An arginine on a strand stands out as the only basic residue in an otherwise hydrophobic, polar and acidic patch, most of it helical. That patch was the site for this nanobody (VHH), and it belongs to a Leptospira RelE/ParE family toxin of a type II toxin-antitoxin system. All structures here were modeled, so read every effect on binding as a prediction rather than a measurement.

The target sequence: MDSYPIRVKSSAESDILDAFSFYENQKTGLGSQYIFEIDKVFSRISKFPKIGKVVYKDFHQILTLKFPFRIFYKVDNHEVHIYAVIHQSREFQKLLRKKI

The starting nanobody: QVQLVESGGGLVQAGGSLRLSCAASGLFIRFYATAWFRRAPGKEREFVAAISALRDSTYYADSVKGRFTISRDHAKNTVSLQMNSLRPEDTAVYYCAAVFELSGGVLTRPSEYNYWGQGTRVTVSA

Backbone model:
Amino acid sequence: MDSYPIRVKSSAESDILDAFSFYENQKTGLGSQYIFEIDKVFSRISKFPKIGKVVYKDFHQILTLKFPFRIFYKVDNHEVHIYAVIHQSREFQKLLRKKI
Amino acid sequence: QVQLVESGGGLVQAGGSLRLSCAASGLFIRFYATAWFRRAPGKEREFVAAISALRDSTYYADSVKGRFTISRDHAKNTVSLQMNSLRPEDTAVYYCAAVFELSGGVLTRPSEYNYWGQGTRVTVSA
């Protein structure tokens, strides 16, 4: 089965570039390492679009390895649509605020 | 705010060479799929060449394959098109376009690109 095209929503583009800036400000080259990890996961999703577990309605989630981010995406019309790339700690903080 | 600015166009004799440059500001070009399109008078924009984000995989229209070379300079944040063995049929306005795309797919349609330069004119005389 051929790879699915990846379509990155503007919200996810912003997520990725914000995280890049954050890491690159901490250490030269760290932002680039983060981007290469994102690229590796995008390539896996493109080849195996159902690899991420379904976590809410039609959203799939998959984790990056070296950087603890969750990638949220949908598979629609033989395309992968990337909606968000969120640091795991921010996800936990958001979940805690909503459960109180 | 994103800007793409093309330069390097001009008048050249058939068989000659030109090098076009696309300078990006407001984005890191290495994270964007970037392409050159051209529009000859009375025609639609047509795909010329593309370079993928990160891995710099390149793709060419059949009409320019072997004559044109697309490349990226990460330090200067530019994408270039080296045009050799130019023909009168290469006469057009050349446009640089970019889109945030990391998967490395081939994007040959203008509708797939979000950011566009204003174009640089290339005229190839017989």
């Amino acid at each position: 089965m051929d790879s699915y095209p990846i379509r990155v929503k503007s919200s996810a583009e912003s997520d990725i570039l914000d995280a890049f800036s954050f890491y690159e400000n901490q250490k030269t080259g760290l932002g680039s390492q983060y981007i290469f990890e994102i690229d590796k996961v995008f390539s896996r999703i493109s080849k195996f679009p159902k690899i991420g577990k379904v976590v809410y309605k039609d959203f799939h989630q998959i984790l990056t390895l070296k950087f603890p981010f969750r990638i949220f995406y949908k598979v629609d019309n033989h395309e992968v649509h990337i909606y968000a790339v969120i640091h795991q700690s921010r996800e936990f903080q958001k979940l805690l605020r909503k459960k109180i | 705010q994103v800007q793409l600015v093309e330069s390097g166009g001009g008048l050249v004799q058939a068989g000659g060479s030109l090098r076009l440059s696309c300078a990006a500001s407001g984005l890191f070009i290495r994270f964007y799929a970037t392409a050159w399109f051209r529009r000859a008078p009375g025609k639609e924009r047509e795909f010329v060449a593309a370079i993928s984000a990160l891995r710099d995989s390149t793709y060419y229209a059949d009409s320019v394959k072997g004559r044109f070379t697309i490349s990226r300079d990460h330090a200067k944040n530019t994408v270039s098109l080296q045009m050799n063995s130019l023909r009168p049929e290469d006469t057009a306005v050349y446009y640089c376009a970019a889109v945030f795309e990391l998967s490395g797919g081939v994007l040959t349609r203008p509708s797939e690109y979000n950011y566009w330069g204003q174009g640089t004119r290339v005229t190839v005389s017989a």

Numbering runs sequentially along each chain and follows no antibody scheme. Every substitution was in the binder, and each round was compared with the baseline, meaning the best design up to that point. The starting nanobody could not be placed reliably on the toxin.

Round 1 tried R30G+F100L and ranked worse. It removed a long cationic side chain from CDR1 and traded an aromatic ring in CDR3 for a smaller aliphatic group. Neither design had a trustworthy pose, so there were no contacts to explain the drop, and it could not be pinned on either substitution.

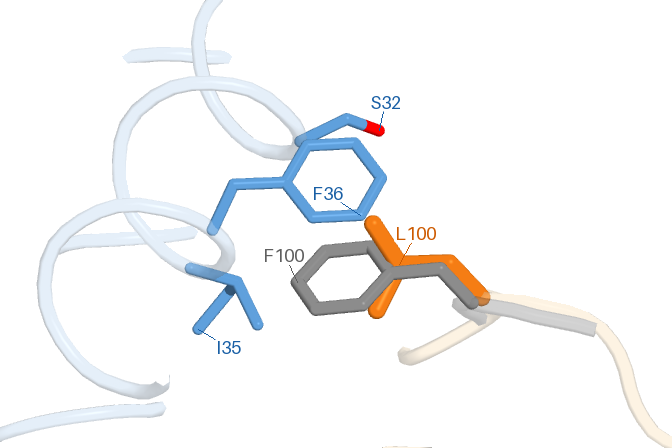
F100L with the old binder laid onto the new pose, showing the old side chain in gray, the new one in orange and target S32, I35 and F36 in blue. Throughout, dashed lines are the polar contacts of just the one model drawn; the text goes by what most predictions agree on, which may be fewer bonds.

In round 2, F100T alone was computed to be unfavorable. The binding mode was still undefined, but this time the cost belonged to a single CDR3 position. A small, polar, beta-branched side chain was apparently a poor stand-in for phenylalanine there.

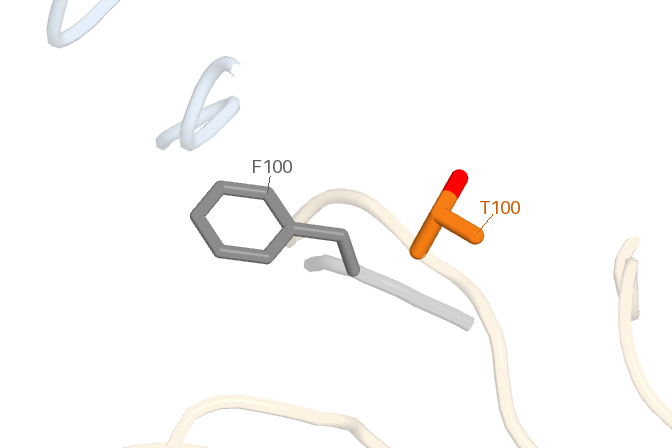
F100T with the old binder laid onto the new pose and no target residue near enough to draw.

Round 3, F28N+R30F, also ranked worse, leaving the starting sequence as the baseline. In effect, the pair moved a CDR1 phenylalanine two places along, added an amide and removed a positive charge. With the placement uncertain before and after, no structural reason could be given.

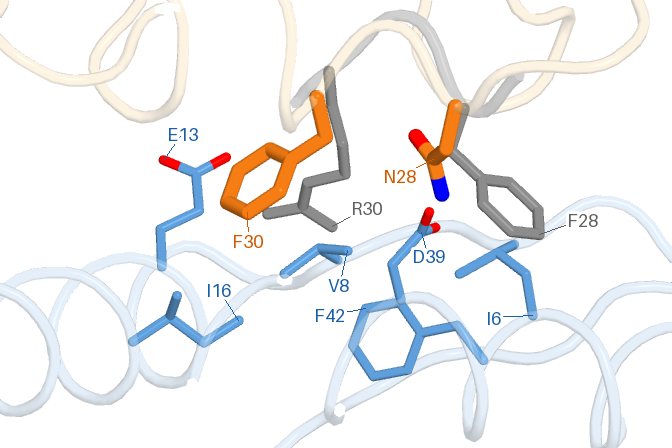
F28N+R30F with the old binder laid onto the new pose, beside target I6, V8, E13, I16, D39 and F42.

Round 4 made the single substitution F28K, which ranked better and became the baseline. The nanobody now had a pose that could be interpreted, although K28 itself held no consistent contact with the toxin. Lysine may suit an exposed CDR1 position better than a hydrophobic ring does, but no direct interaction accounted for the gain.

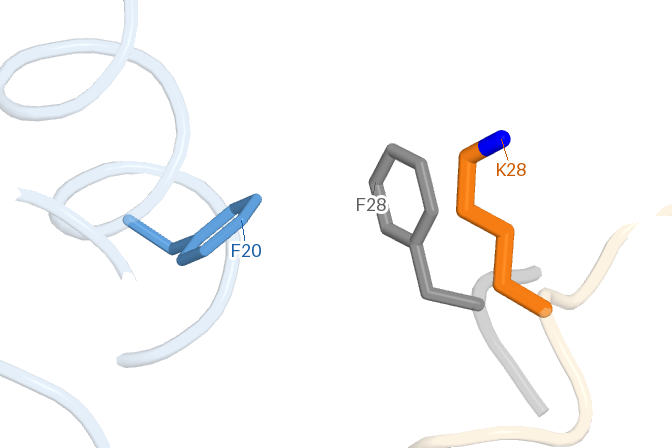
F28K, shown with target F20.

L107P, in round 5, was expected to give a weaker binder and was dropped. Neither leucine nor proline at this CDR3 position kept up a contact with the target, yet the nanobody shifted on the toxin. Proline restricts the backbone and lacks an amide hydrogen, so it may have changed the shape of the loop as it then stood.

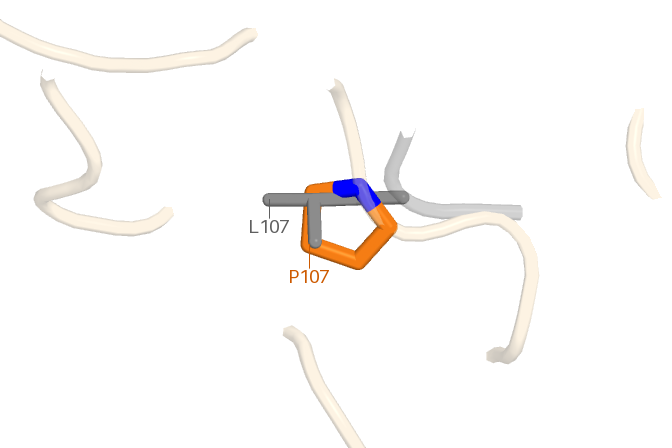
L107P with the old binder laid onto the new pose and no target residue within drawing range.

Round 6 combined E101Q+E112D and ranked far better, so both CDR3 substitutions were carried forward. Binder E101 had only grazed target I6, whereas Q101 hydrogen bonded to that residue's backbone. Likewise, E112 had scarcely reached target R7, whereas D112 formed a salt bridge with it. Elsewhere in the loop, L102 gained packing against target I38, and S103 gained a backbone hydrogen bond to target D39.

Both changes were chemically modest. Glutamine can donate a hydrogen bond where charged glutamate can only accept one, and aspartate holds the same charge on a shorter, less flexible arm, which may have suited the position of R7. Since they arrived together, the credit stayed with the pair.

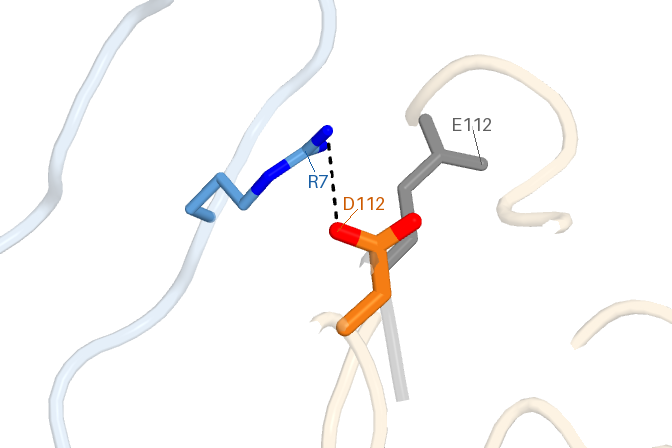
E112D, shown with target R7.

In round 7, R55E+G105P was computed to be favorable and became the new baseline. Binder R55, in CDR2, had formed a salt bridge with target D39, and E55 found no lasting partner in its place. Position 105, in CDR3, had no steady contact as either glycine or proline, and binder L102 lost its packing on target I38. The contacts showed only losses and so did not explain the gain. Proline might have stiffened the loop usefully, but the firmer lesson was that this salt bridge was dispensable.

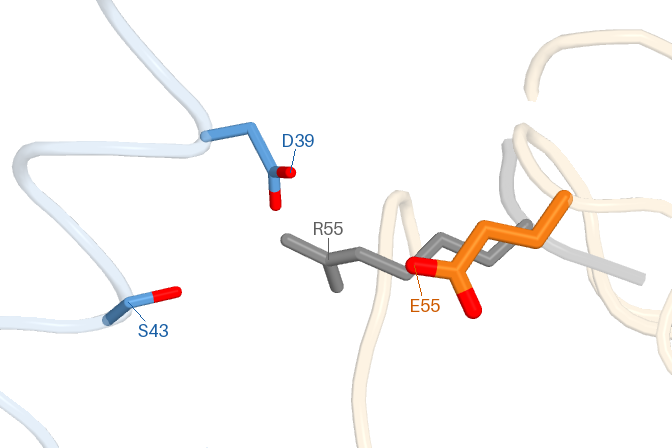
R55E, shown with target D39 and S43.

Round 8 tested I29V+R109D, which ranked about the same and was not kept. Binder R109, in CDR3, had sat close to target R7, positive charge beside positive charge. Aspartate ended that pairing but made no stable interaction of its own, and position 29 in CDR1 stayed out of regular contact with either side chain. The repulsion may have been mild, as it can be between flexible, solvated arginines, or the two substitutions may have offset each other.

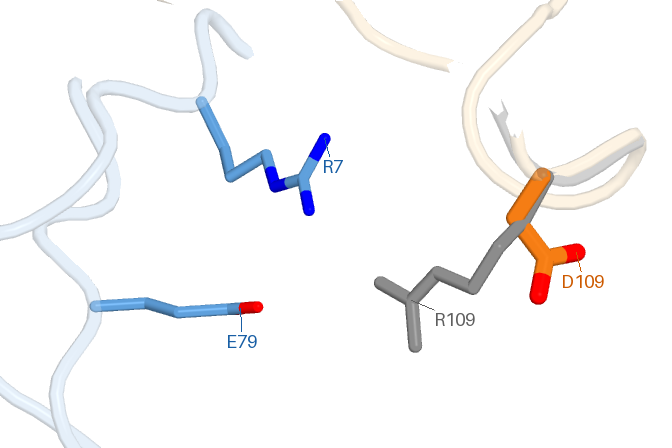
R109D, shown with target R7 and E79.

With F100Y+L102M, round 9 produced what was expected to be a far weaker binder. In the baseline, CDR3 residue F100 lay against target V8, E13, I16 and L17, while L102 rested on target I35 and D39. The variant could no longer be placed with confidence. A tyrosine hydroxyl is costly to bury among aliphatic side chains, and methionine is more flexible than leucine, so either or both could have been responsible.

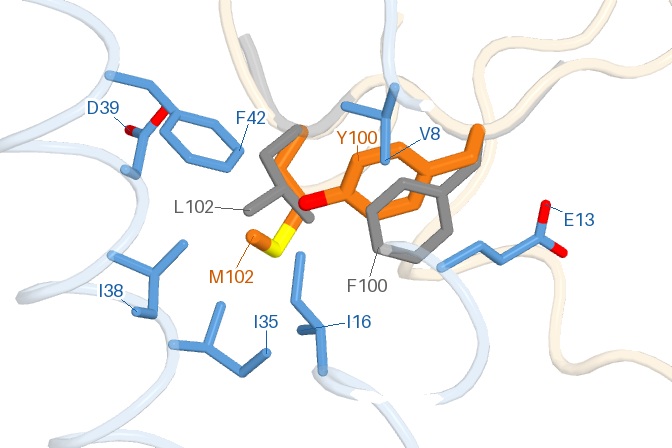
F100Y+L102M laid onto the earlier design's pose, among target V8, E13, I16, I35, I38, D39 and F42.

Round 10 made F100S by itself, and it ranked far worse. Serine is much too small and polar to cover the surface around target V8, I16 and L17, and again the pose became unreliable. Together with the threonine result, this suggested that position 100 needed a large nonpolar side chain. Leucine and tyrosine had also appeared in losing designs, though only alongside other substitutions, so a need for phenylalanine in particular was plausible but less certain.

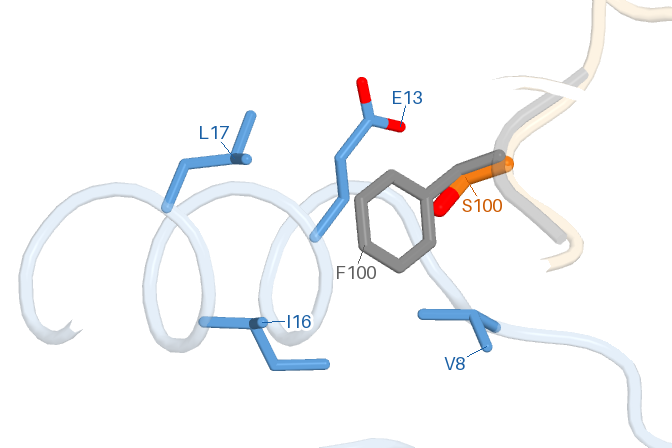
F100S laid onto the earlier design's pose, with target V8, E13, I16 and L17.

Y32V+L107W, in round 11, was computed to be strongly unfavorable. Binder Y32, in CDR1, had both packed against target E13 and hydrogen bonded to it, while L107 had only brushed target R7. No dependable pose survived the change. Valine has neither the reach nor the hydroxyl of tyrosine, which offered one explanation, but a bulky tryptophan in CDR3 could also have disturbed the fit.

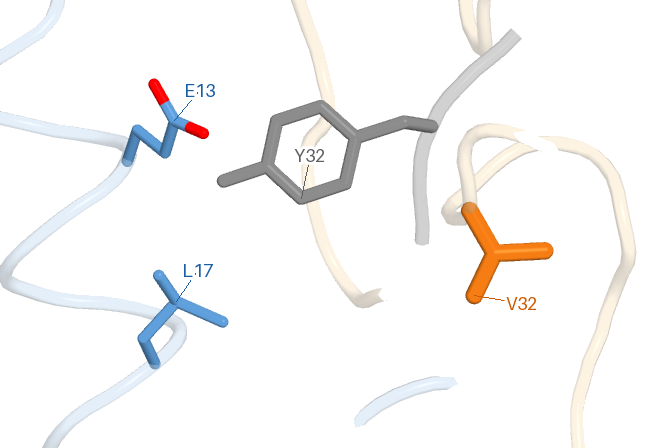
Y32V, shown with target E13 and L17.

Round 12 paired K28L+N114D and ranked worse. L28 made glancing contact with target F20, where lysine had made none that lasted, and CDR3 position 114 stayed unengaged as either asparagine or aspartate. Meanwhile, binder R30 lost its hydrogen bond to target S32. One reading is that leucine nudged CDR1 and gave up a polar interaction for very little packing, although the aspartate could not be ruled out as a cause.

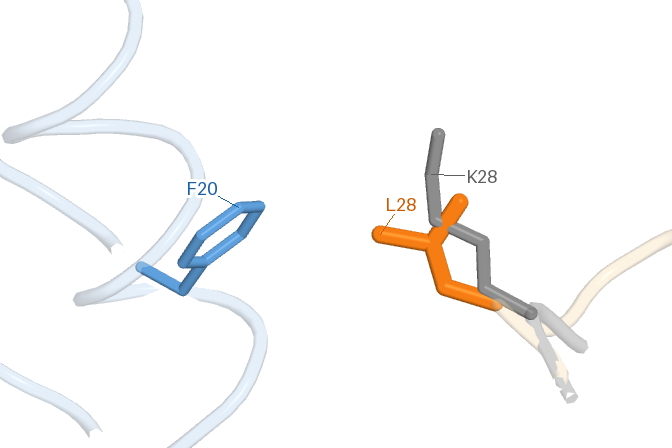
K28L, shown with target F20.

A much weaker binder was expected from R30Y+L102P in round 13. Tyrosine replaced the hydrogen bond between binder R30 and target S32 with only a light touch on target S32 and F36. Proline at 102 packed against target F42 instead of I35 and D39, where leucine had sat. Both CDR1 and CDR3 therefore gave up established contacts, and the new ones apparently did not compensate.

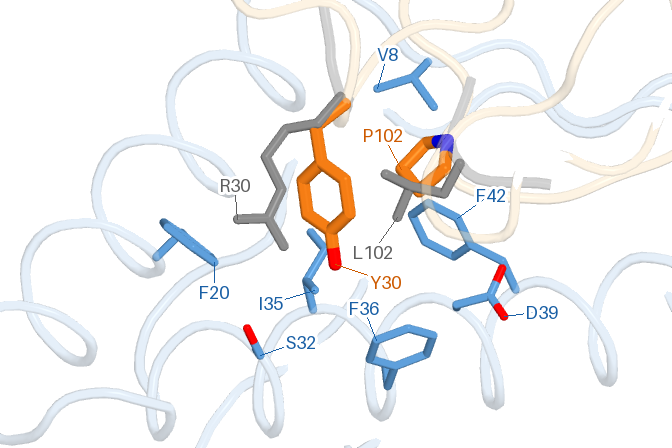
R30Y+L102P, shown with target V8, F20, S32, I35, F36, D39 and F42.

Round 14 introduced F31I+D112E, which ranked far worse. Binder F31, in CDR1, had spanned target L17, F20 and I35, while the smaller isoleucine sat on target E13 and L17. Returning position 112 to glutamate came with the loss of the salt bridge to target R7, consistent with the preference for aspartate suggested in round 6.

The whole nanobody also moved. Binder K28 gained packing and a backbone hydrogen bond with target E13, and R30 exchanged its hydrogen bond to target S32 for packing on target L17. Binder L54 lost its packing on target D39, as did F100 on target E13. New contacts in a displaced pose were thus no sign of a better design.

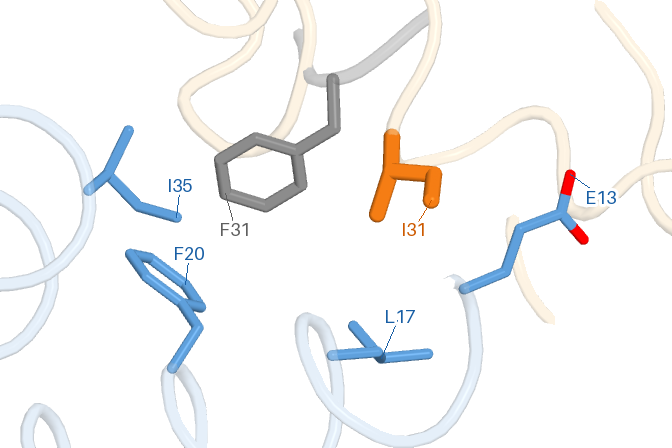
F31I, shown with target E13, L17, F20 and I35.

In round 15, S57T+L102Y was computed to be highly unfavorable. Position 57, in CDR2, had no persistent target contact before or after. Y102 still packed on target D39 but no longer on I35, and the pose shifted. Binder L54 came off target D39, and the salt bridge from binder D112 to target R7 broke. Binder R109 also moved away from R7, which was not enough to rescue the design. The larger ring probably did not fit where leucine had, though it was not tested alone.

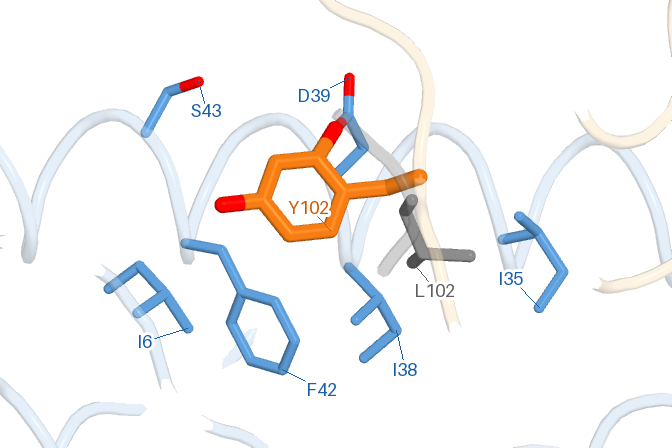
L102Y, shown with target I6, I35, I38, D39, F42 and S43.

Round 16 tried L107P+N114D, which ranked better and was kept. Proline gave up leucine's marginal contact with target R7, and position 114 again had no steady partner, so the contacts did not explain the improvement. Both substitutions had appeared in losing designs, L107P alone in round 5 and N114D beside K28L in round 12. CDR3 had acquired Q101, P105 and D112 since round 5, and may have accommodated proline differently as a result, or D114 may have supplied the gain. A loss in one sequence background did not settle the matter for another.

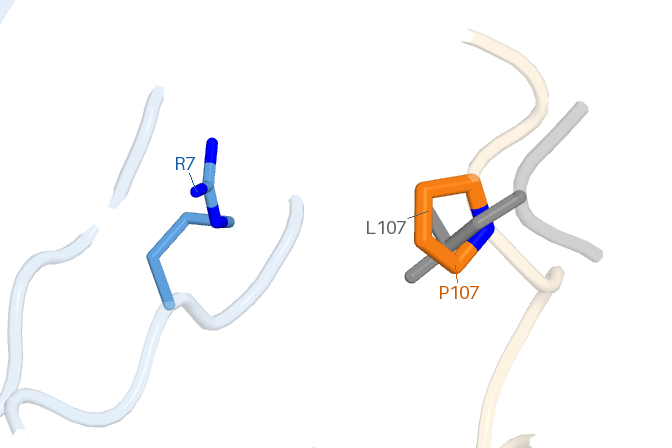
L107P, shown with target R7.

That design was the best overall. It carried F28K+R55E+E101Q+G105P+L107P+E112D+N114D, ranked far better than the start and had a confidently predicted interface.

Its sequence: QVQLVESGGGLVQAGGSLRLSCAASGLKIRFYATAWFRRAPGKEREFVAAISALEDSTYYADSVKGRFTISRDHAKNTVSLQMNSLRPEDTAVYYCAAVFQLSGPVPTRPSDYDYWGQGTRVTVSA

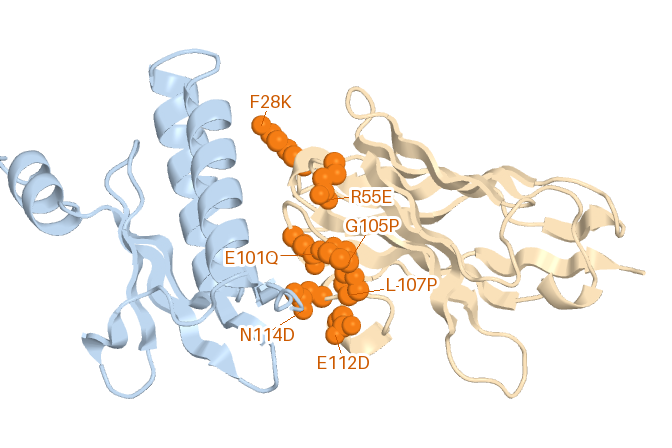
The whole final complex, with the target in pale blue, the binder in pale orange and the side chains that differ from the start as orange spheres.

For this target, the predictions favored well-fitted hydrophobic side chains at the center of the interface. Binder F100 covered target V8, E13, I16 and L17, F31 covered target L17, F20 and I35, and L54 and L102 both packed on target I35 and D39. The case for a large nonpolar residue at 100 was the strongest, since it rested on single substitutions. Phenylalanine at 31 and leucine at 102 were supported only by paired changes, and L54 was never varied.

Around that center, they favored polar side chains of the right reach. These were aspartate at 112 for target R7, tyrosines at 32 and 115 for target E13, arginine at 30 for target S32, and serine at 103 for target D39, although positions 103 and 115 went untested. Glutamine at 101 was part of the largest gain, but its hydrogen bond to target I6 was not among the final contacts. Lysine was preferred at 28, apparently for indirect reasons.

The changes to avoid, by these predictions, were small polar residues at 100, smaller side chains at 31 or 32, and replacements for R30 or L102. Charge pairing alone was a poor guide, because the best design had given up a salt bridge to target D39 and still held binder R109 beside target R7. The predicted gains came from keeping the hydrophobic center intact while adjusting the loop residues around it.